The target is an antibiotic biosynthesis monooxygenase from Terrabacteria group bacterium ANGP1: MIRTILRMTVHPGGEAEFERRFADLDVLGAAARVAGLRSGELLRPHGGGPYVVTATWDTPEAYQAWRDSAARKEVGAGLDPFVALSPDPEIYDVCHVHPLRR

The starting binder is a 91-residue minibinder: NEEEELRELIRRIAEFERFKREQIEENINLEDRELRREILEKIRRGLEYQIELIDEIIEELRRRGRRFERFRRIFEEQRRELEELLRIVNR

A model of the two together, with the target as the first chain:
Amino acid sequence: MIRTILRMTVHPGGEAEFERRFADLDVLGAAARVAGLRSGELLRPHGGGPYVVTATWDTPEAYQAWRDSAARKEVGAGLDPFVALSPDPEIYDVCHVHPLRR
Amino acid sequence: NEEEELRELIRRIAEFERFKREQIEENINLEDRELRREILEKIRRGLEYQIELIDEIIEELRRRGRRFERFRRIFEEQRRELEELLRIVNR
Repeated sequence: MIRTILRMTVHPGGEAEFERRFADLDVLGAAARVAGLRSGELLRPHGGGPYVVTATWDTPEAYQAWRDSAARKEVGAGLDPFVALSPDPEIYDVCHVHPLRR
Repeated sequence: NEEEELRELIRRIAEFERFKREQIEENINLEDRELRREILEKIRRGLEYQIELIDEIIEELRRRGRRFERFRRIFEEQRRELEELLRIVNR
């Protein structure tokens, strides 16, 4: 199981529009339909840092299949106007999990 | 409060300008013509959108009258700084 972290600096003043567009495009739903997405979140920074899209995937190959998909290209094009800067995503092996009671 | 939010926005726009200026400086003379064009086009689109957002802020502050005139003038200056970056990119 891997975790991916994508940081997106959103244009100052465009945050609400970015959040709406992310939801309207159903970005994480698209990823779930294409590949072995286990979980995903869009995180708003408490401070002046970037937004984060973070997700867990069954395998690195599942994530790469999403990256190469037509669905990913489509949602990426829809988000691109609202993102001022986005470094390449980081990929991690999940090597420890501490589940909380529900 | 509104004033603190406006000061934070001013700061973030200033950071955006500095970052875009660095990106332009790093890429304006890139030897790979195709890559240079692609990078500068993305920078241009980003500058244009940020200017649009600033224009919305300026219009809102103008509707609120003199209470926020000082802030409106600061945003107008930031707008001019981004327009200058656009001129550099469009050369």

The site joins two stretches of the target, Thr9 to Glu17 and Asp80 to Leu85, each part loop and part helix. On binder helix 1, Leu9, Arg12, Ile13 and Phe16 gather around target Pro12, while Phe19 rests against target Leu85. On helix 2, Tyr49 and Gln50 meet target His11, and Leu53 covers target Gly13 and Gly14. Every structure and binding effect here comes from computation, not measurement.

The first design, E8Q+G46S, ranks higher than the start. Binder Gly46 only grazes target His11, whereas Ser46 hydrogen-bonds to it through both backbone and side chain, although binder Gln50 gives up its own bond to that histidine. Position 8 goes from marginal contact to nothing persistent. Serine seems the likelier contributor, but the changes are not tested separately. Both carry forward, and this becomes the reference, the best design so far.

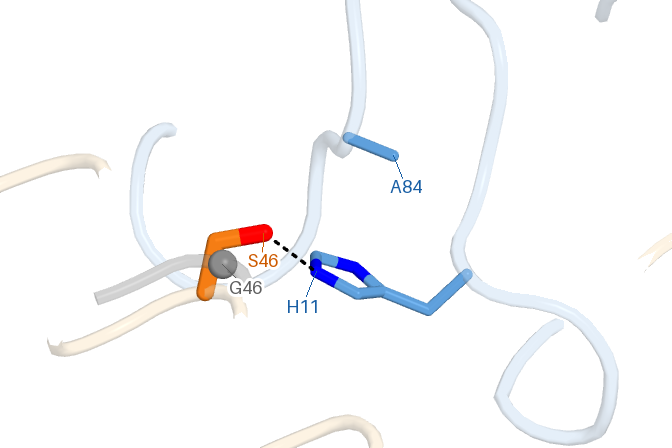
G46S beside target His11 and Ala84, with the old side chain in gray, the new in orange and target residues in blue. Here and below, any dashes link polar atoms that lie close in one sampled model; the text counts only contacts that most of the models share.

Adding K20L gives a predicted gain. Binder Lys20 hydrogen-bonds to the backbone of target Ala84, while leucine makes no lasting contact, so the benefit is probably indirect. Binder Phe16 and Phe19 now reach target Thr9, and binder Gln23 bonds to the backbone of target Leu85, even as Ser46 loses its bonds to His11. Helix 1 may be settling into a better position. This design becomes the reference.

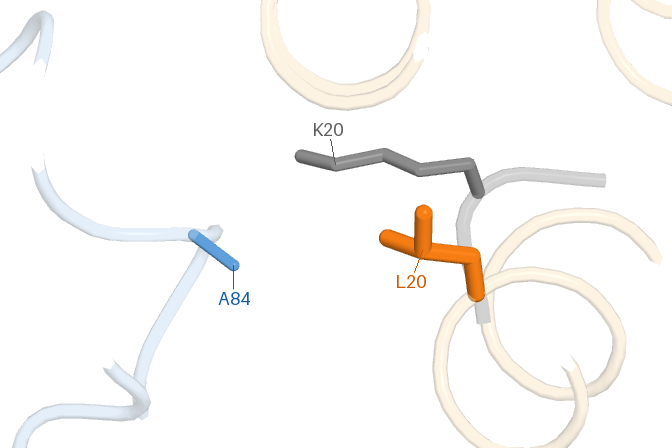
K20L next to target Ala84.

F19Y+K42E is predicted to bind far more weakly. In the reference, binder Lys42 forms a salt bridge with target Asp80, hydrogen-bonds to the backbones of Asp80 and Val83, and lies along Ala84 and Leu85. Glutamate keeps none of this, plausibly because a pocket of oxygens disfavors negative charge. Binder Tyr19 also loses the contact with target Thr9, so either change may contribute.

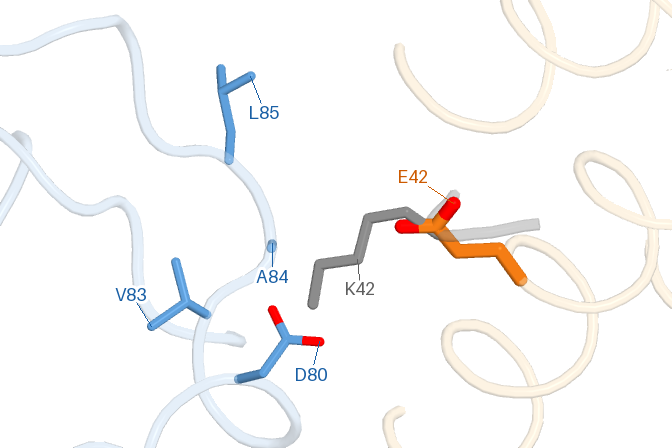
K42E with target Asp80, Val83, Ala84 and Leu85.

R12A+K42R ranks far below the reference. Binder Ala12 still touches target Pro12. Arg42 preserves the salt bridge to target Asp80 but loses lysine's backbone bonds and packing, which suggests that positive charge is only part of the job.

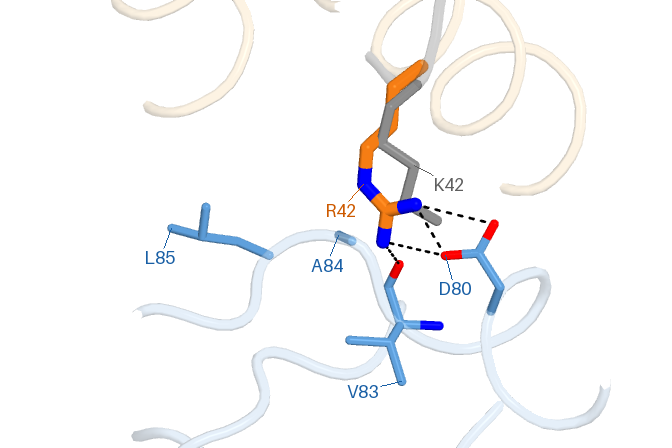
K42R beside target Asp80, Val83, Ala84 and Leu85.

With F19L+K42V, predicted affinity decreases sharply. Binder Leu19 contacts both Thr9 and Leu85 of the target, but Val42 is short, has no side-chain donor and merely brushes Ala84. Binder Arg45 also loses its salt bridge to target Asp80. New contacts from binder Leu20 and Ser46 apparently cannot compensate.

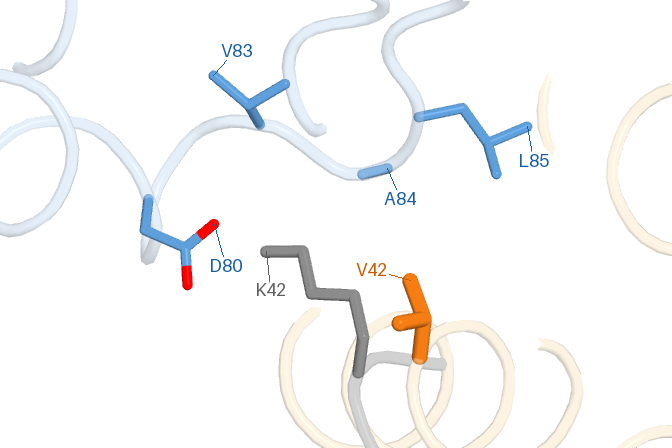
K42V and target Asp80, Val83, Ala84 and Leu85.

F19Q+K42W is expected to be a much weaker binder. Binder position 19 shifts from target Thr9 to Leu85. Trp42 still lies against target Ala84 and Leu85, but lysine's polar bonds are gone, so nonpolar coverage seems a poor substitute.

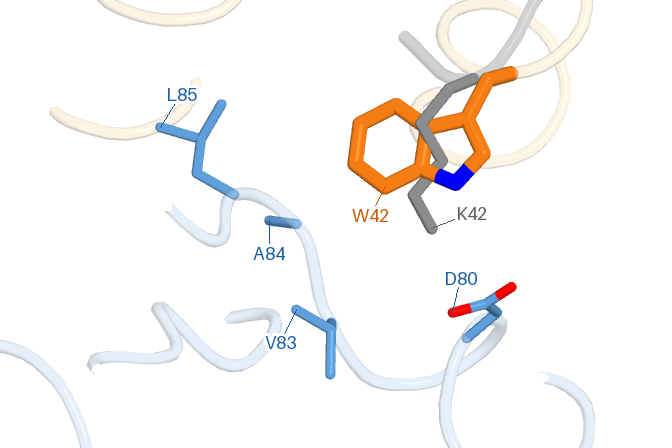
K42W alongside target Asp80, Val83, Ala84 and Leu85.

R12Y+Q50Y brings a large predicted loss. In the reference, binder Arg12 leans on target Pro12, and binder Gln50 hydrogen-bonds to the Pro12 backbone and, once again, to His11. A bulky tyrosine may not fit where that amide does, but the variant cannot be placed reliably, so its contacts offer no explanation.

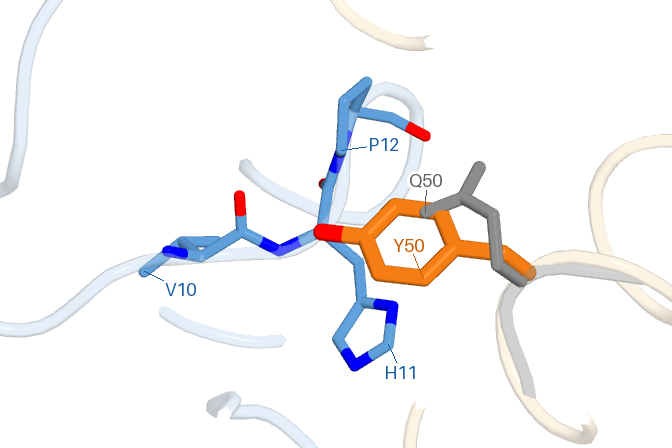
Q50Y laid onto the reference pose, with target Val10, His11 and Pro12.

F16Y+K42E ranks far lower. Binder Tyr16 retains most of phenylalanine's packing and hydrogen-bonds to target His11. Glu42 holds on only to target Leu85, and neither it nor binder Arg45 pairs with target Asp80. The charge reversal is the likelier cause, leaving tyrosine's own effect unknown.

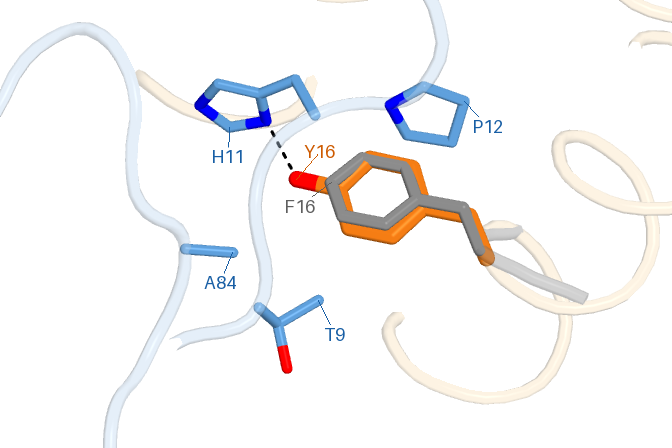
F16Y among target Thr9, His11, Pro12 and Ala84.

K42R by itself is predicted to bind much more weakly. Here binder Arg42 keeps the salt bridge to target Asp80 and the bond to the Val83 backbone, but loses the Asp80 backbone bond and Ala84 packing. Polar contacts from binder Gln23, Arg45 and Gln50 go too. This isolates position 42: lysine's compact ammonium group probably fits where the broad guanidinium group cannot without disturbing its surroundings.

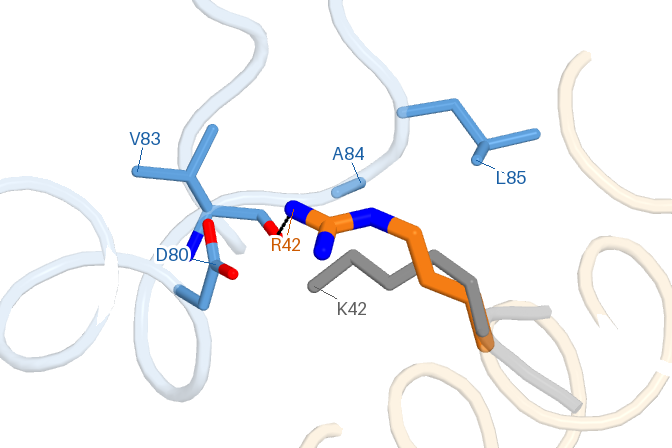
K42R near target Asp80, Val83, Ala84 and Leu85.

For R12E+L53D, the predicted loss is large. Binder Leu53 normally covers target His11, Gly13 and Gly14, and burying a carboxylate against that exposed backbone could be costly. Binder Glu12 might also repel target Glu15, which pairs with Arg12 in the starting design. Without a trustworthy pose, both ideas remain guesses.

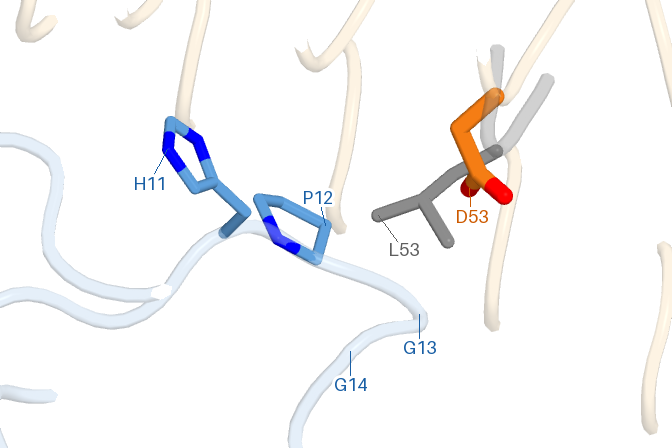
L53D with target His11, Pro12, Gly13 and Gly14.

K42R+S46R ranks much lower than the reference. Binder Arg46 reaches well beyond serine, pairing with target Asp80, bonding to the Val83 backbone and touching His11 and Ala84. Arg42 is left with just its salt bridge, and both binder Phe16 and Phe19 leave target Thr9. Supplying similar contacts from the next helical turn does not rescue the design.

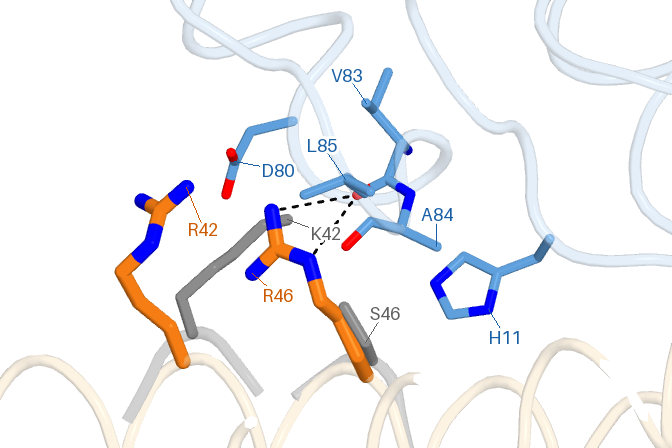
S46R and K42R with target His11, Asp80, Val83, Ala84 and Leu85.

F19I decreases predicted affinity. Binder Ile19 loses target Thr9 and only skims Leu85, which also loses its bond from binder Gln23 and its packing with Lys42. The shorter, branched side chain may lack the reach of the ring.

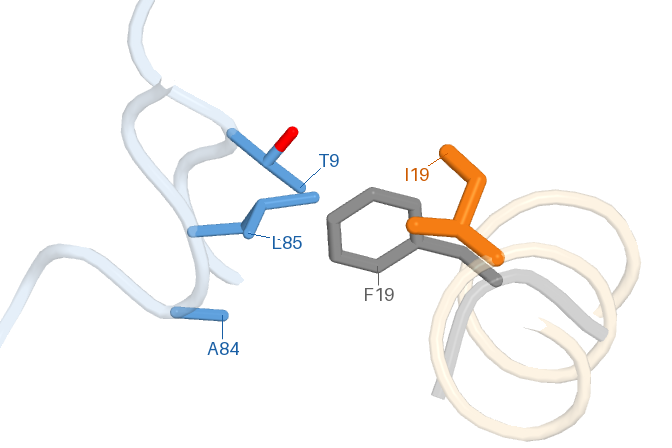
F19I beside target Thr9, Ala84 and Leu85.

I39L ranks about level with the reference. On binder helix 2, Leu39 sits against target Leu85, which isoleucine scarcely reaches. The added contact brings no clear predicted benefit, and the change is not kept.

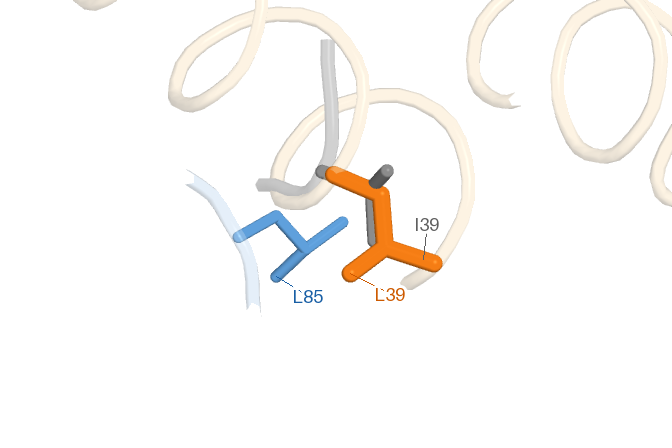
I39L next to target Leu85.

F16E+F19Y is expected to be a far weaker binder. Binder Glu16 hydrogen-bonds to target His11 but abandons Thr9, Pro12 and Ala84, while Tyr19 moves from Thr9 to Leu85. Binder Gln50 lets go of His11 as well. Losing a ring that spans both target stretches plausibly accounts for much of this.

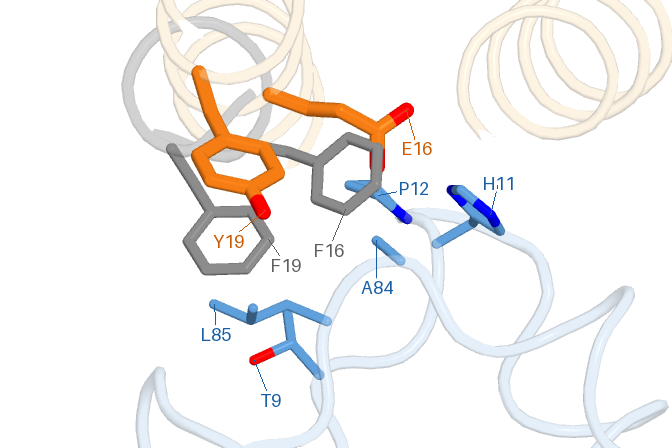
F16E and F19Y with target Thr9, His11, Pro12, Ala84 and Leu85.

Predicted affinity falls steeply with Q23D+K42L. The changes remove the binder side chains that donate hydrogen bonds to the target backbone at Asp80, Val83 and Leu85. That is a reasonable suspect, though the modelled complex is too uncertain to show what the replacements do.

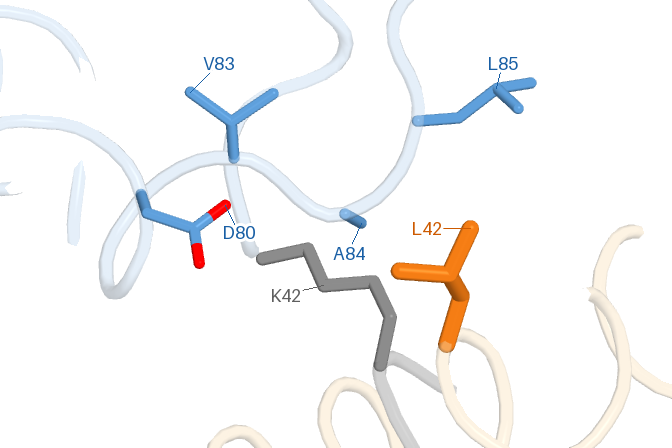
K42L and target Asp80, Val83, Ala84 and Leu85.

Q23T+R45Y produces a large predicted loss. Binder Thr23 hardly reaches target Leu85 and loses the backbone bond, while Tyr45 trades the salt bridge with target Asp80 for contact with Pro81. Reach and charge may both matter, but their shares cannot be separated.

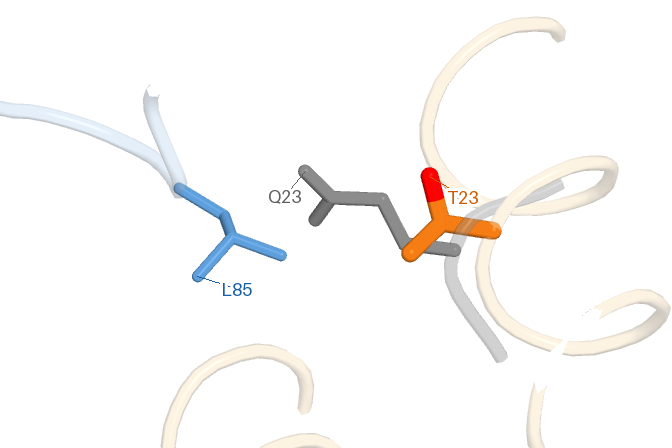
Q23T beside target Leu85.

R12Q+F16L ranks lower. Binder Gln12 stays against target Pro12, but Leu16 retains only Ala84, and binder Gln23 comes away from target Leu85. The smaller side chain at 16 seems unable to cover the same surface.

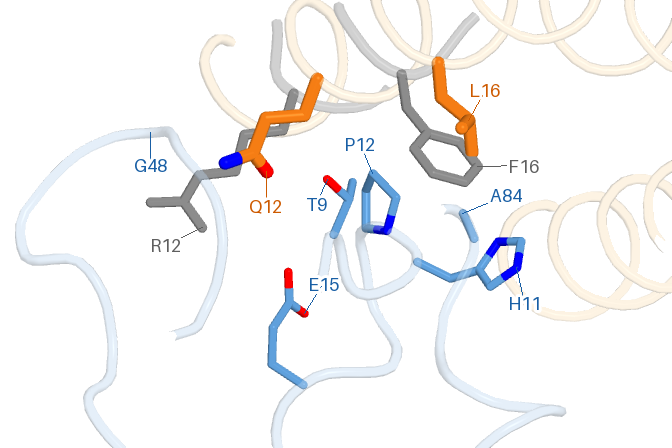
F16L and R12Q with target residues including Thr9, His11, Pro12, Glu15 and Ala84.

The best design overall is E8Q+K20L+G46S, which ranks far above the start and has a confidently predicted interface: NEEEELRQLIRRIAEFERFLREQIEENINLEDRELRREILEKIRRSLEYQIELIDEIIEELRRRGRRFERFRRIFEEQRRELEELLRIVNR

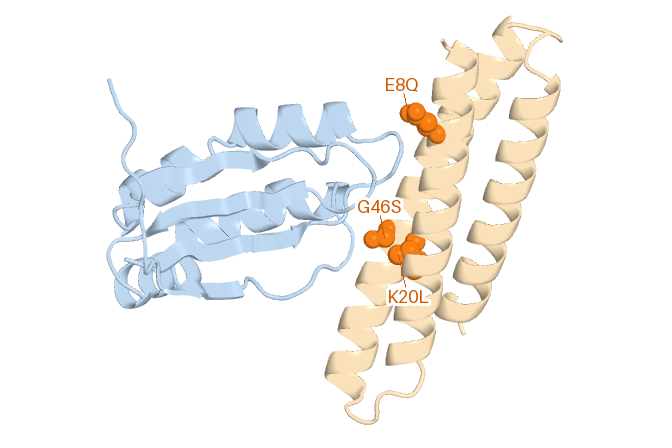
The final complex, with the target in pale blue, the binder in pale orange and side chains that differ from the start as orange spheres.

The predictions favor a binder that grips both target stretches. The clearest preference is lysine at binder position 42, meeting target Asp80 and the nearby backbone; even arginine is a poor replacement. Phenylalanine is preferred to isoleucine at 19. Paired changes suggest, less directly, keeping Phe16 across the middle, Leu53 over the target's glycines, long amides at 23 and 50, and a positive charge at 45. Leu20 is favored despite having no stable contact, as is Ser46 together with Gln8. Avoid replacing Lys42, shrinking the aromatic residues of helix 1 or putting acids at the packing positions, and do not assume that an extra contact means tighter predicted binding.